Editing a minibinder against an N-acetyltransferase

The target is an N-acetyltransferase from Actinomycetes.

Target sequence, possibly one domain of the protein: MTINVNDVPEQKRFEARDEQDQLLGFVDYRQADDTITFIHTEVQPAAEGNGVGSTLARAVLDQARADGFTVVPQCSFIRGWIDRHPDYADLVSEL

Starting binder sequence: LPVFSREQRRLIRAFRRRFGEILPQYRRSIAEIARRGLPDEEFIAAIAALGPSEREAQRLRRFARMLVRLAEKLGVSPEQAFRALMQ

Structure prediction before any mutation:
Amino acid sequence: MTINVNDVPEQKRFEARDEQDQLLGFVDYRQADDTITFIHTEVQPAAEGNGVGSTLARAVLDQARADGFTVVPQCSFIRGWIDRHPDYADLVSEL
Amino acid sequence: LPVFSREQRRLIRAFRRRFGEILPQYRRSIAEIARRGLPDEEFIAAIAALGPSEREAQRLRRFARMLVRLAEKLGVSPEQAFRALMQ
């Protein structure tokens, strides 16, 4: 399965979709000047076990780094992902 | 540059991880602006102005704000903090 993750600023979320443009999951966010808050993550039940959550987590965190945001992981899924993937821990710390 | 403590060195490494892609692209321009010794707000505005789009300007503004904070925590100027990042 090919999973495409795209930022949808109009909906304030990142969306994961398959090649048929079917929604597989999303991460809702809120932005401020220096921070991005990841509020809520959903993966469609039918898409579970296909790596959608992992793909979303990497994509949203990589984009936050590229944009220079400090990350506020309100969403338990993203918070747990960061706990398991220390390479992203620096995004949560204020300088 | 002064000898930095372990905690200060951790801050420098964390900054590099956060902003690594921006440093090579704008390195010369940031260095030139940093040498001017501008007040912090003028420095931040000058760095942001390097961005060719609103998105890039906001990204550069975040970088410049964080660089000023890093400099404060290191007890050095923004120019010295930037030099430490380039080592």

All structures and binding outcomes here are computed predictions, untested by experiment.

What does R17->K/R62->E do to the starting binder? Predicted affinity falls sharply, and no reliable complex emerges. Binder R17, in helix 1, only grazes target R65 and D90, whereas binder R62, in helix 4, hydrogen-bonds to the backbone of target D33 and D67 and lies against D34 and F69. Glutamate cannot donate those bonds and would bring negative charge among aspartates, making it the likelier culprit, though the pair alone cannot establish that. Neither edit is kept.

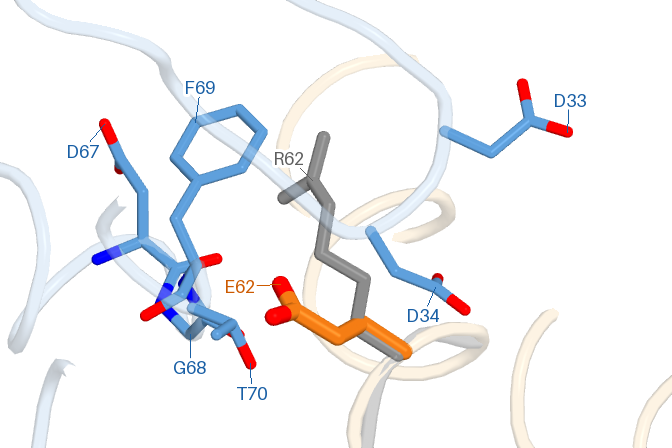
R62->E overlaid on the earlier design's pose, with the old side chain gray, the new one orange, and target residues including D33, D34, D67 and F69 blue. The close-ups each come from a single predicted structure, whose polar contacts are dashed; a bond that most other predictions lack is treated as absent in the text.

How does the starting binder respond to R18->Q alone? It is predicted to bind far worse, so the edit is dropped. Binder R18, in helix 1, hydrogen-bonds to target T70 and to the backbone of D90 and S93. With glutamine there is no dependable placement on the target, which suggests that this particular design needs arginine's reach or charge.

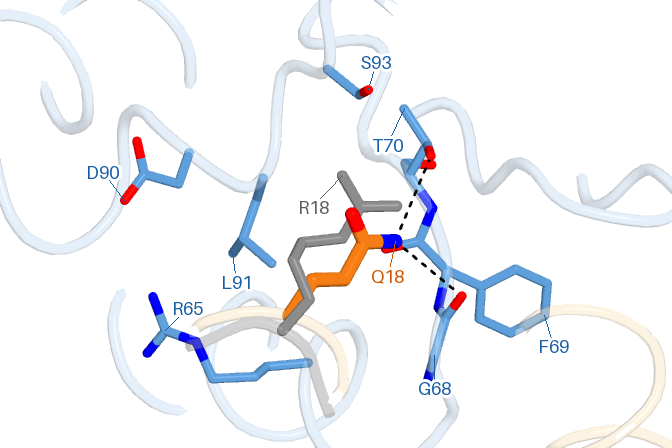
R18->Q near target T70, D90 and S93.

What about R62->N/R65->W/K73->F, all in helix 4? The combination is predicted to be severely damaging, and the starting design stands. Besides the hydrogen bonds of binder R62, it puts at risk a salt bridge from binder R65 to target D34 and a bond from binder K73 to the backbone of target L95. Losing three positive charges probably suits this acidic surface poorly, but without a trustworthy complex the blame cannot be divided.

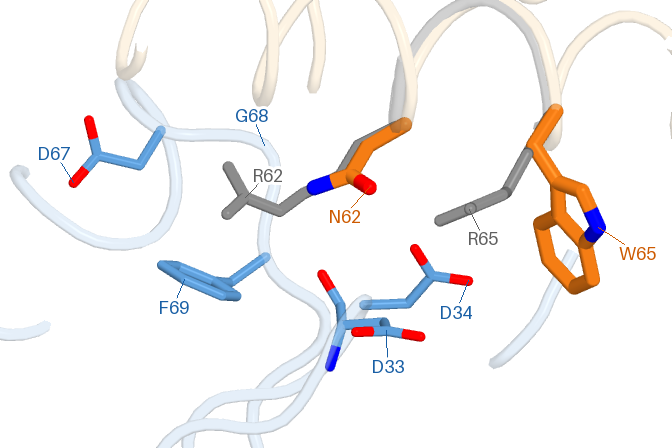
R62->N/R65->W superimposed on the earlier pose, beside target D33, D34 and D67.

What happens with R17->K by itself? Predicted affinity rises, and this variant becomes the best design so far. Where arginine hardly met the target, lysine forms salt bridges with target D87 and D90 and a hydrogen bond to the D87 backbone. These gains appear to outweigh its closeness to the positive charge of target R65. The result also points to R62->E as the harmful edit in the first variant.

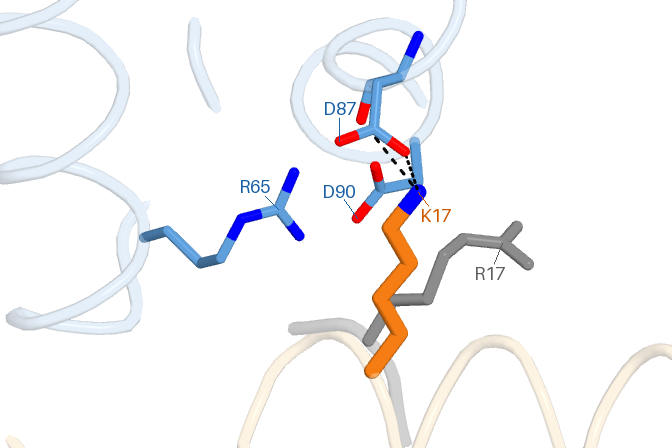
R17->K with target R65, D87 and D90.

With K17 in the binder, how does R18->M/R62->E fare? It is predicted to bind much worse and is discarded, with no credible bound arrangement. Methionine cannot reproduce the hydrogen bonds from binder R18 to target T70 and the backbone of F69, D90 and S93. Glutamate at binder position 62 is already suspect, however, so methionine's own cost remains unknown.

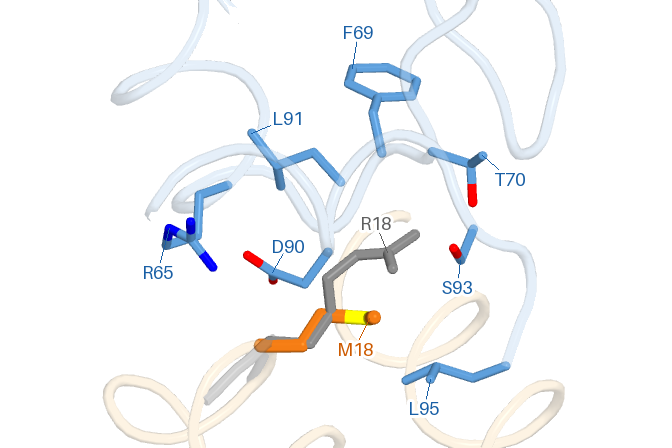
R18->M placed on the earlier pose, among target F69, T70, D90 and S93.

What comes of A14->I/R59->Y? The pair is predicted to be advantageous and joins K17 in the best design so far. In helix 1, binder A14 has no lasting contact, while isoleucine just reaches target D90 and S93. In helix 4, binder R59 hydrogen-bonds to the backbone of target A66 and touches D67; tyrosine gives up that bond but lies across A66, D67 and G68. Binder K17 also gains a backbone hydrogen bond with target R65. Broader packing by the ring may help, though neither edit is tested alone.

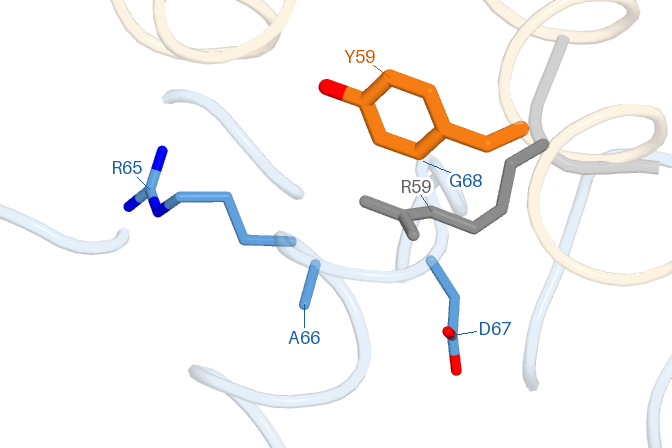
R59->Y beside target A66, D67 and G68.

Where does R18->Q/M66->R/E79->D lead? The variant is predicted to bind better, and all three edits are carried forward. Binder Q18 keeps the hydrogen bonds to the backbone of target D90 and S93 but loses arginine's contacts with T70 and L91. In helix 4, binder R66 rests against target L95, as methionine did, and adds a hydrogen bond to the G68 backbone. Binder position 79, in helix 5, makes no stable contact either way.

R18->Q was predicted to be very damaging in the starting design, so its setting evidently matters. The new bond from binder R66, or the edits adopted earlier, may compensate for the shorter, neutral side chain.

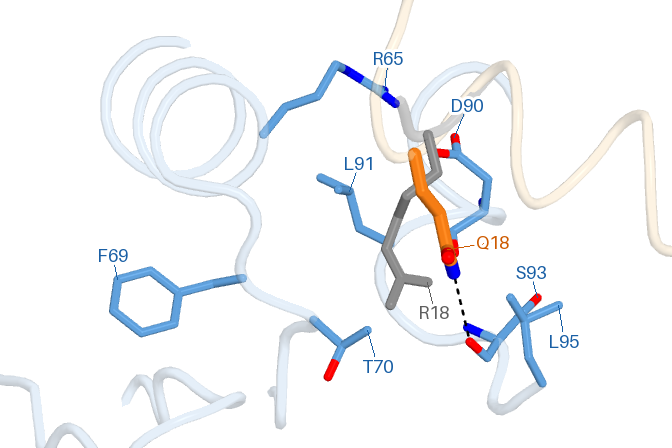
R18->Q with target T70, D90, L91 and S93 around it.

Does R61->K/V68->I/P78->Y change anything? It is predicted to be tolerated, with about the same affinity, and is not adopted. Binder positions 61 and 68 in helix 4 and 78 in helix 5 have no persistent target contact before or after. Elsewhere, binder K17 gains a salt bridge with target D90 and binder R65 settles against target D34, without a clear net benefit.

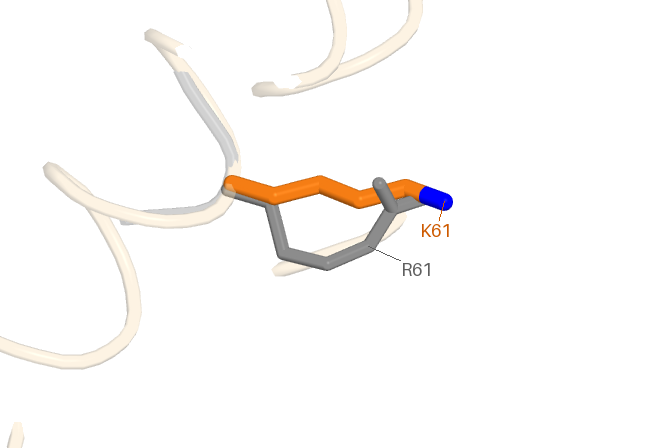
R61->K, with no target residue near enough to draw.

What is the effect of R66->H? Predicted affinity drops steeply, so arginine stays. Binder R66 both bonds to the backbone of target G68 and leans on L95, and the histidine variant cannot be placed with confidence. A shorter, mostly neutral ring plausibly does neither job well, and it lacks the long, flexible chain that arginine shares with the original methionine.

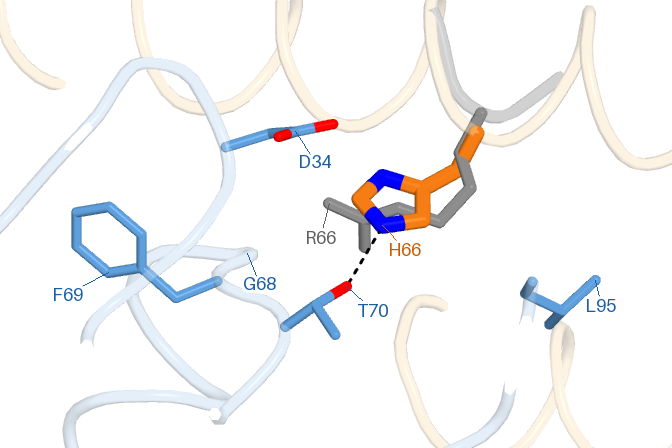
R66->H near target D34, G68 and L95.

And P39->S, in a binder loop? Predicted binding is essentially unchanged, and the best design so far keeps its proline. Neither residue engages the target steadily, and the loop seems able to do without proline's rigidity.

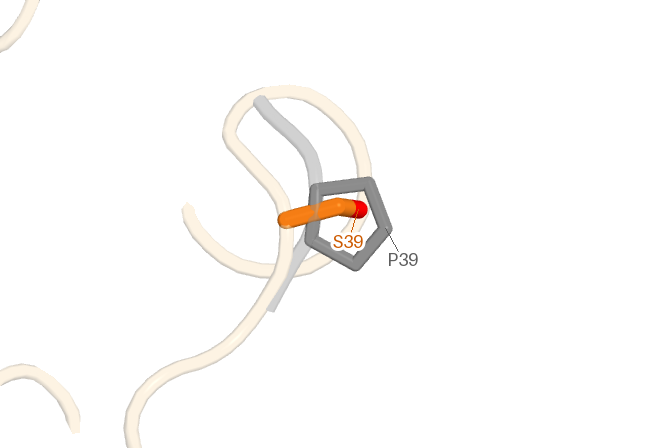
P39->S, with no target residue within drawing distance.

How does helix 4 take R55->Y/Y59->I/R62->K? These edits are predicted to be highly damaging and are rejected, as no convincing complex forms. Tyrosine cannot keep the salt bridge from binder R55 to target D67, and isoleucine lacks the flat ring that binder Y59 lays over target A66 to G68. Lysine preserves the charge at binder position 62, but not the branched head that bonds to the backbone of target D33 and D67. Any of these losses could be responsible.

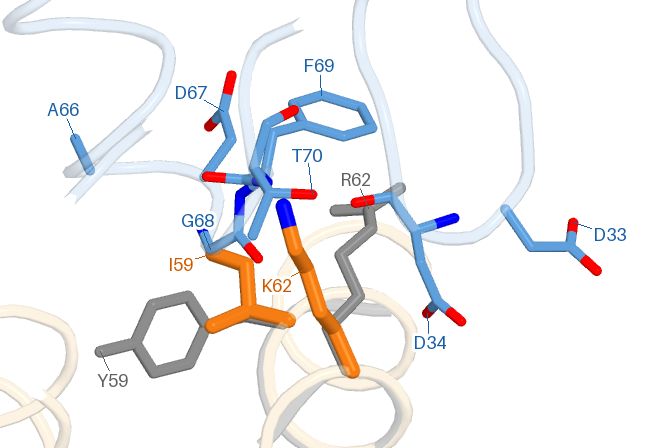
Y59->I/R62->K overlaid on the earlier pose, with target D33, A66, D67 and G68.

What if the binder carries I14->S/R66->T/R69->M? It is predicted to bind far worse, its position becomes uncertain, and the edits are left behind. In the best design so far, binder I14, R66 and R69 (another helix 4 residue) all touch target L95, with I14 also meeting target S93 and R66 bonding to target G68. Small, polar serine and threonine would probably leave the leucine less covered, although no edit is isolated.

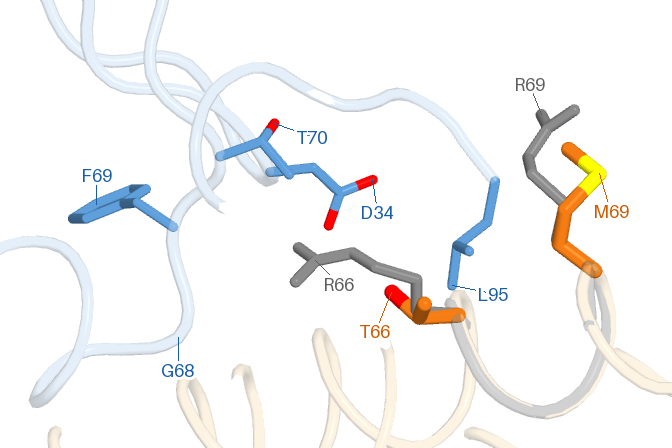
R66->T/R69->M set on the earlier pose, near target D34, G68 and L95.

What follows from R62->I/R66->L? A large fall in predicted affinity, with no reliable binding mode, means both binder arginines remain. They donate hydrogen bonds to the target backbone at D33, D67 and G68, which hydrocarbon side chains cannot do. Although target F69 and L95 offer nonpolar surface nearby, packing alone seems insufficient when both positions change together.

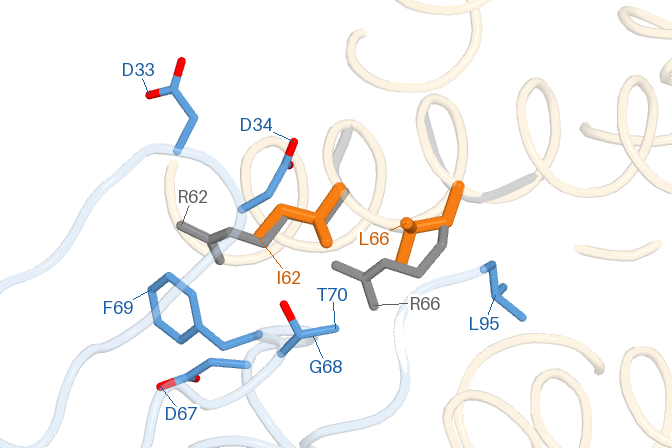
R62->I/R66->L superimposed on the earlier pose, with target D33, D67, G68, F69 and L95.

How does R61->K/R69->K compare? The pair is predicted to be tolerated but brings no clear gain and is not retained. Binder position 61 still has no regular partner, and binder K69 touches target L95 as arginine did. That contact may need only the long hydrocarbon stem both residues offer.

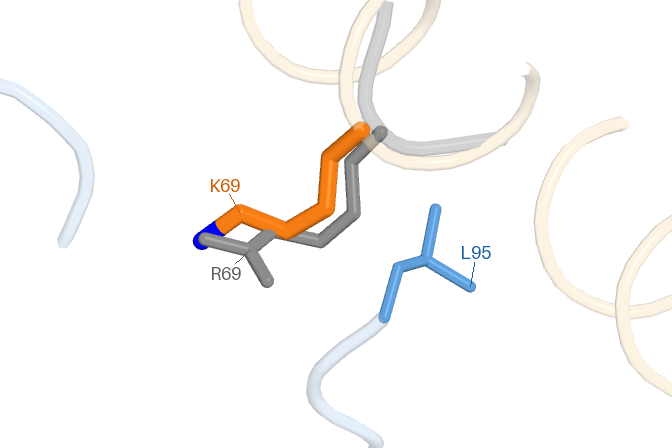
R69->K next to target L95.

What about the pairing P52->E/R69->K? Predicted affinity falls, and the best design so far is unchanged. Binder position 52, in a loop, has no sustained target contact as either residue, while binder K69 this time loses touch with target L95. Since the previous variant accommodated that lysine, replacing the proline may be at fault, perhaps by loosening the loop before helix 4.

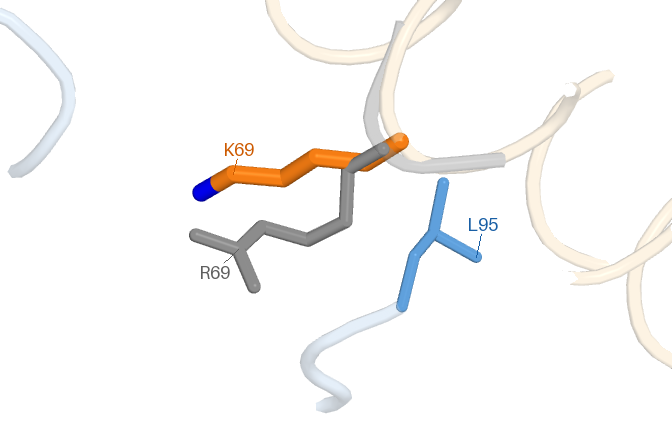
R69->K and target L95 in close-up.

What does Q18->R/Y59->R/R66->K do? It is predicted to be strongly damaging and is set aside. Binder R18 regains its hydrogen bond to target T70, but binder R59 touches only target D67, giving up tyrosine's contacts with A66 and G68. Binder K66 stays against target L95 without arginine's bond to G68. In addition, binder K73 leaves target L95, and binder K17 comes near the like charge of target R65. Together these costs appear to exceed whatever the restored arginine at position 18 offers.

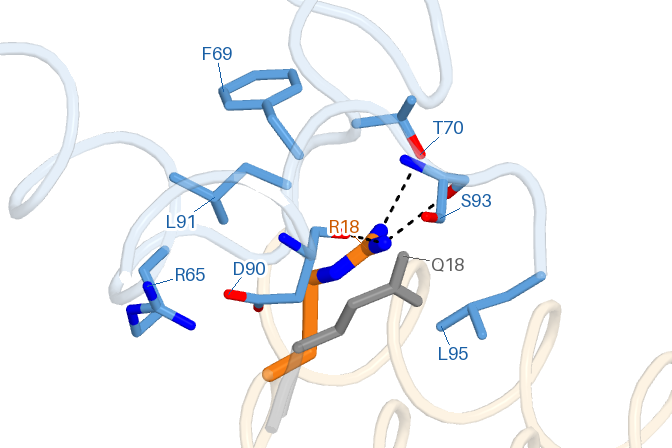
Q18->R among target T70, D90, L91, S93 and L95.

Does P24->R, in helix 2, affect binding? The variant is predicted to bind much worse, so proline is kept. Neither residue holds a contact with the target. Binder K17 trades its salt bridge with target D87 for one with D90 and loses its backbone hydrogen bond with target R65, while binder Q18 and R65 gain contacts with target F69 and D33, respectively. These mixed shifts do not explain so large a drop; an effect on the binder's shape is possible.

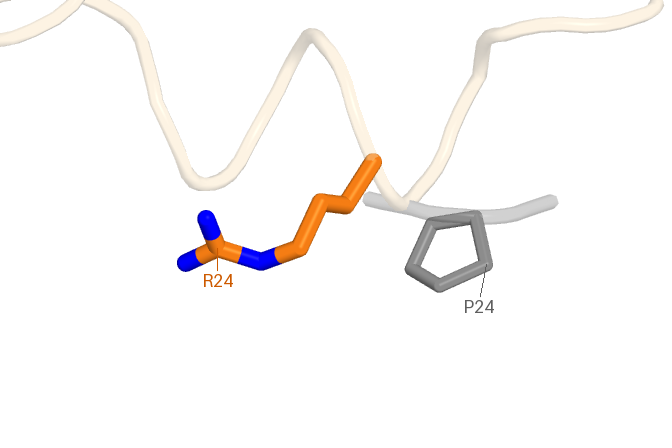
P24->R with the old binder laid onto the new pose and no target residue close enough to show.

How does Q18->L/Y59->L/R65->H turn out? Predicted affinity falls a long way, no well-defined complex results, and the edits are discarded. Leucine cannot make the hydrogen bonds from binder Q18 to the backbone of target D90 and S93, and it offers less surface than binder Y59. Histidine is a poor substitute for binder R65 in the salt bridge with target D34. Each change may contribute.

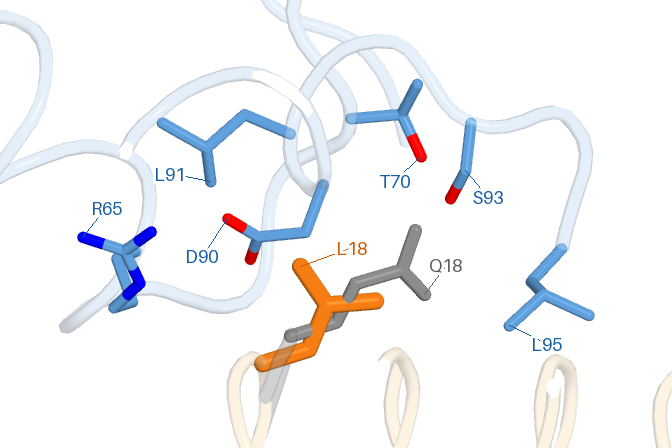
Q18->L near target T70, D90 and S93.

Which design is best overall? It is the one carrying A14->I/R17->K/R18->Q/R59->Y/M66->R/E79->D, which has a confidently modelled interface and is predicted to bind far better than the start.

Its sequence: LPVFSREQRRLIRIFRKQFGEILPQYRRSIAEIARRGLPDEEFIAAIAALGPSEREAQYLRRFARRLVRLAEKLGVSPDQAFRALMQ

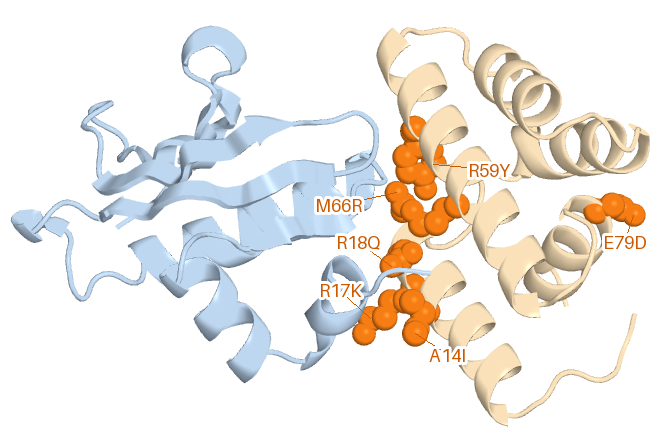
The whole final complex, with the target pale blue, the binder pale orange, and side chains that differ from the start as orange spheres.

What does this target want from a binder? The predictions favor long, positive hydrogen-bond donors along helix 4, facing the target's aspartates and exposed backbone. Binder R62 bonds to the backbone of target D33 and D67, and binder R66 to that of target G68. Binder R55 and R65 form salt bridges with target D67 and D34, respectively, and a tyrosine at binder position 59 covers target A66 to G68, though these positions change only in combinations.

In helix 1, the predictions favor lysine over arginine at position 17, near target D87 and D90, and a donor at position 18 for the backbone of target D90 and S93. Glutamine serves there only alongside other edits. Binder F19 meets target G68, while binder L11, I14, F15, R66, R69 and K73 gather around target L95, suggesting a preference for nonpolar or long side chains at that spot.

The predictions weigh most clearly against glutamate at binder position 62, histidine at 66 and arginine at 24. Every variant that replaces binder R62 is predicted to bind far worse, although each carries other edits too. Some positions outside the interface, such as binder 39 and 61, accept the changes tried, but the predictions favor keeping binder P24 and probably P52, even though neither has a steady contact with the target.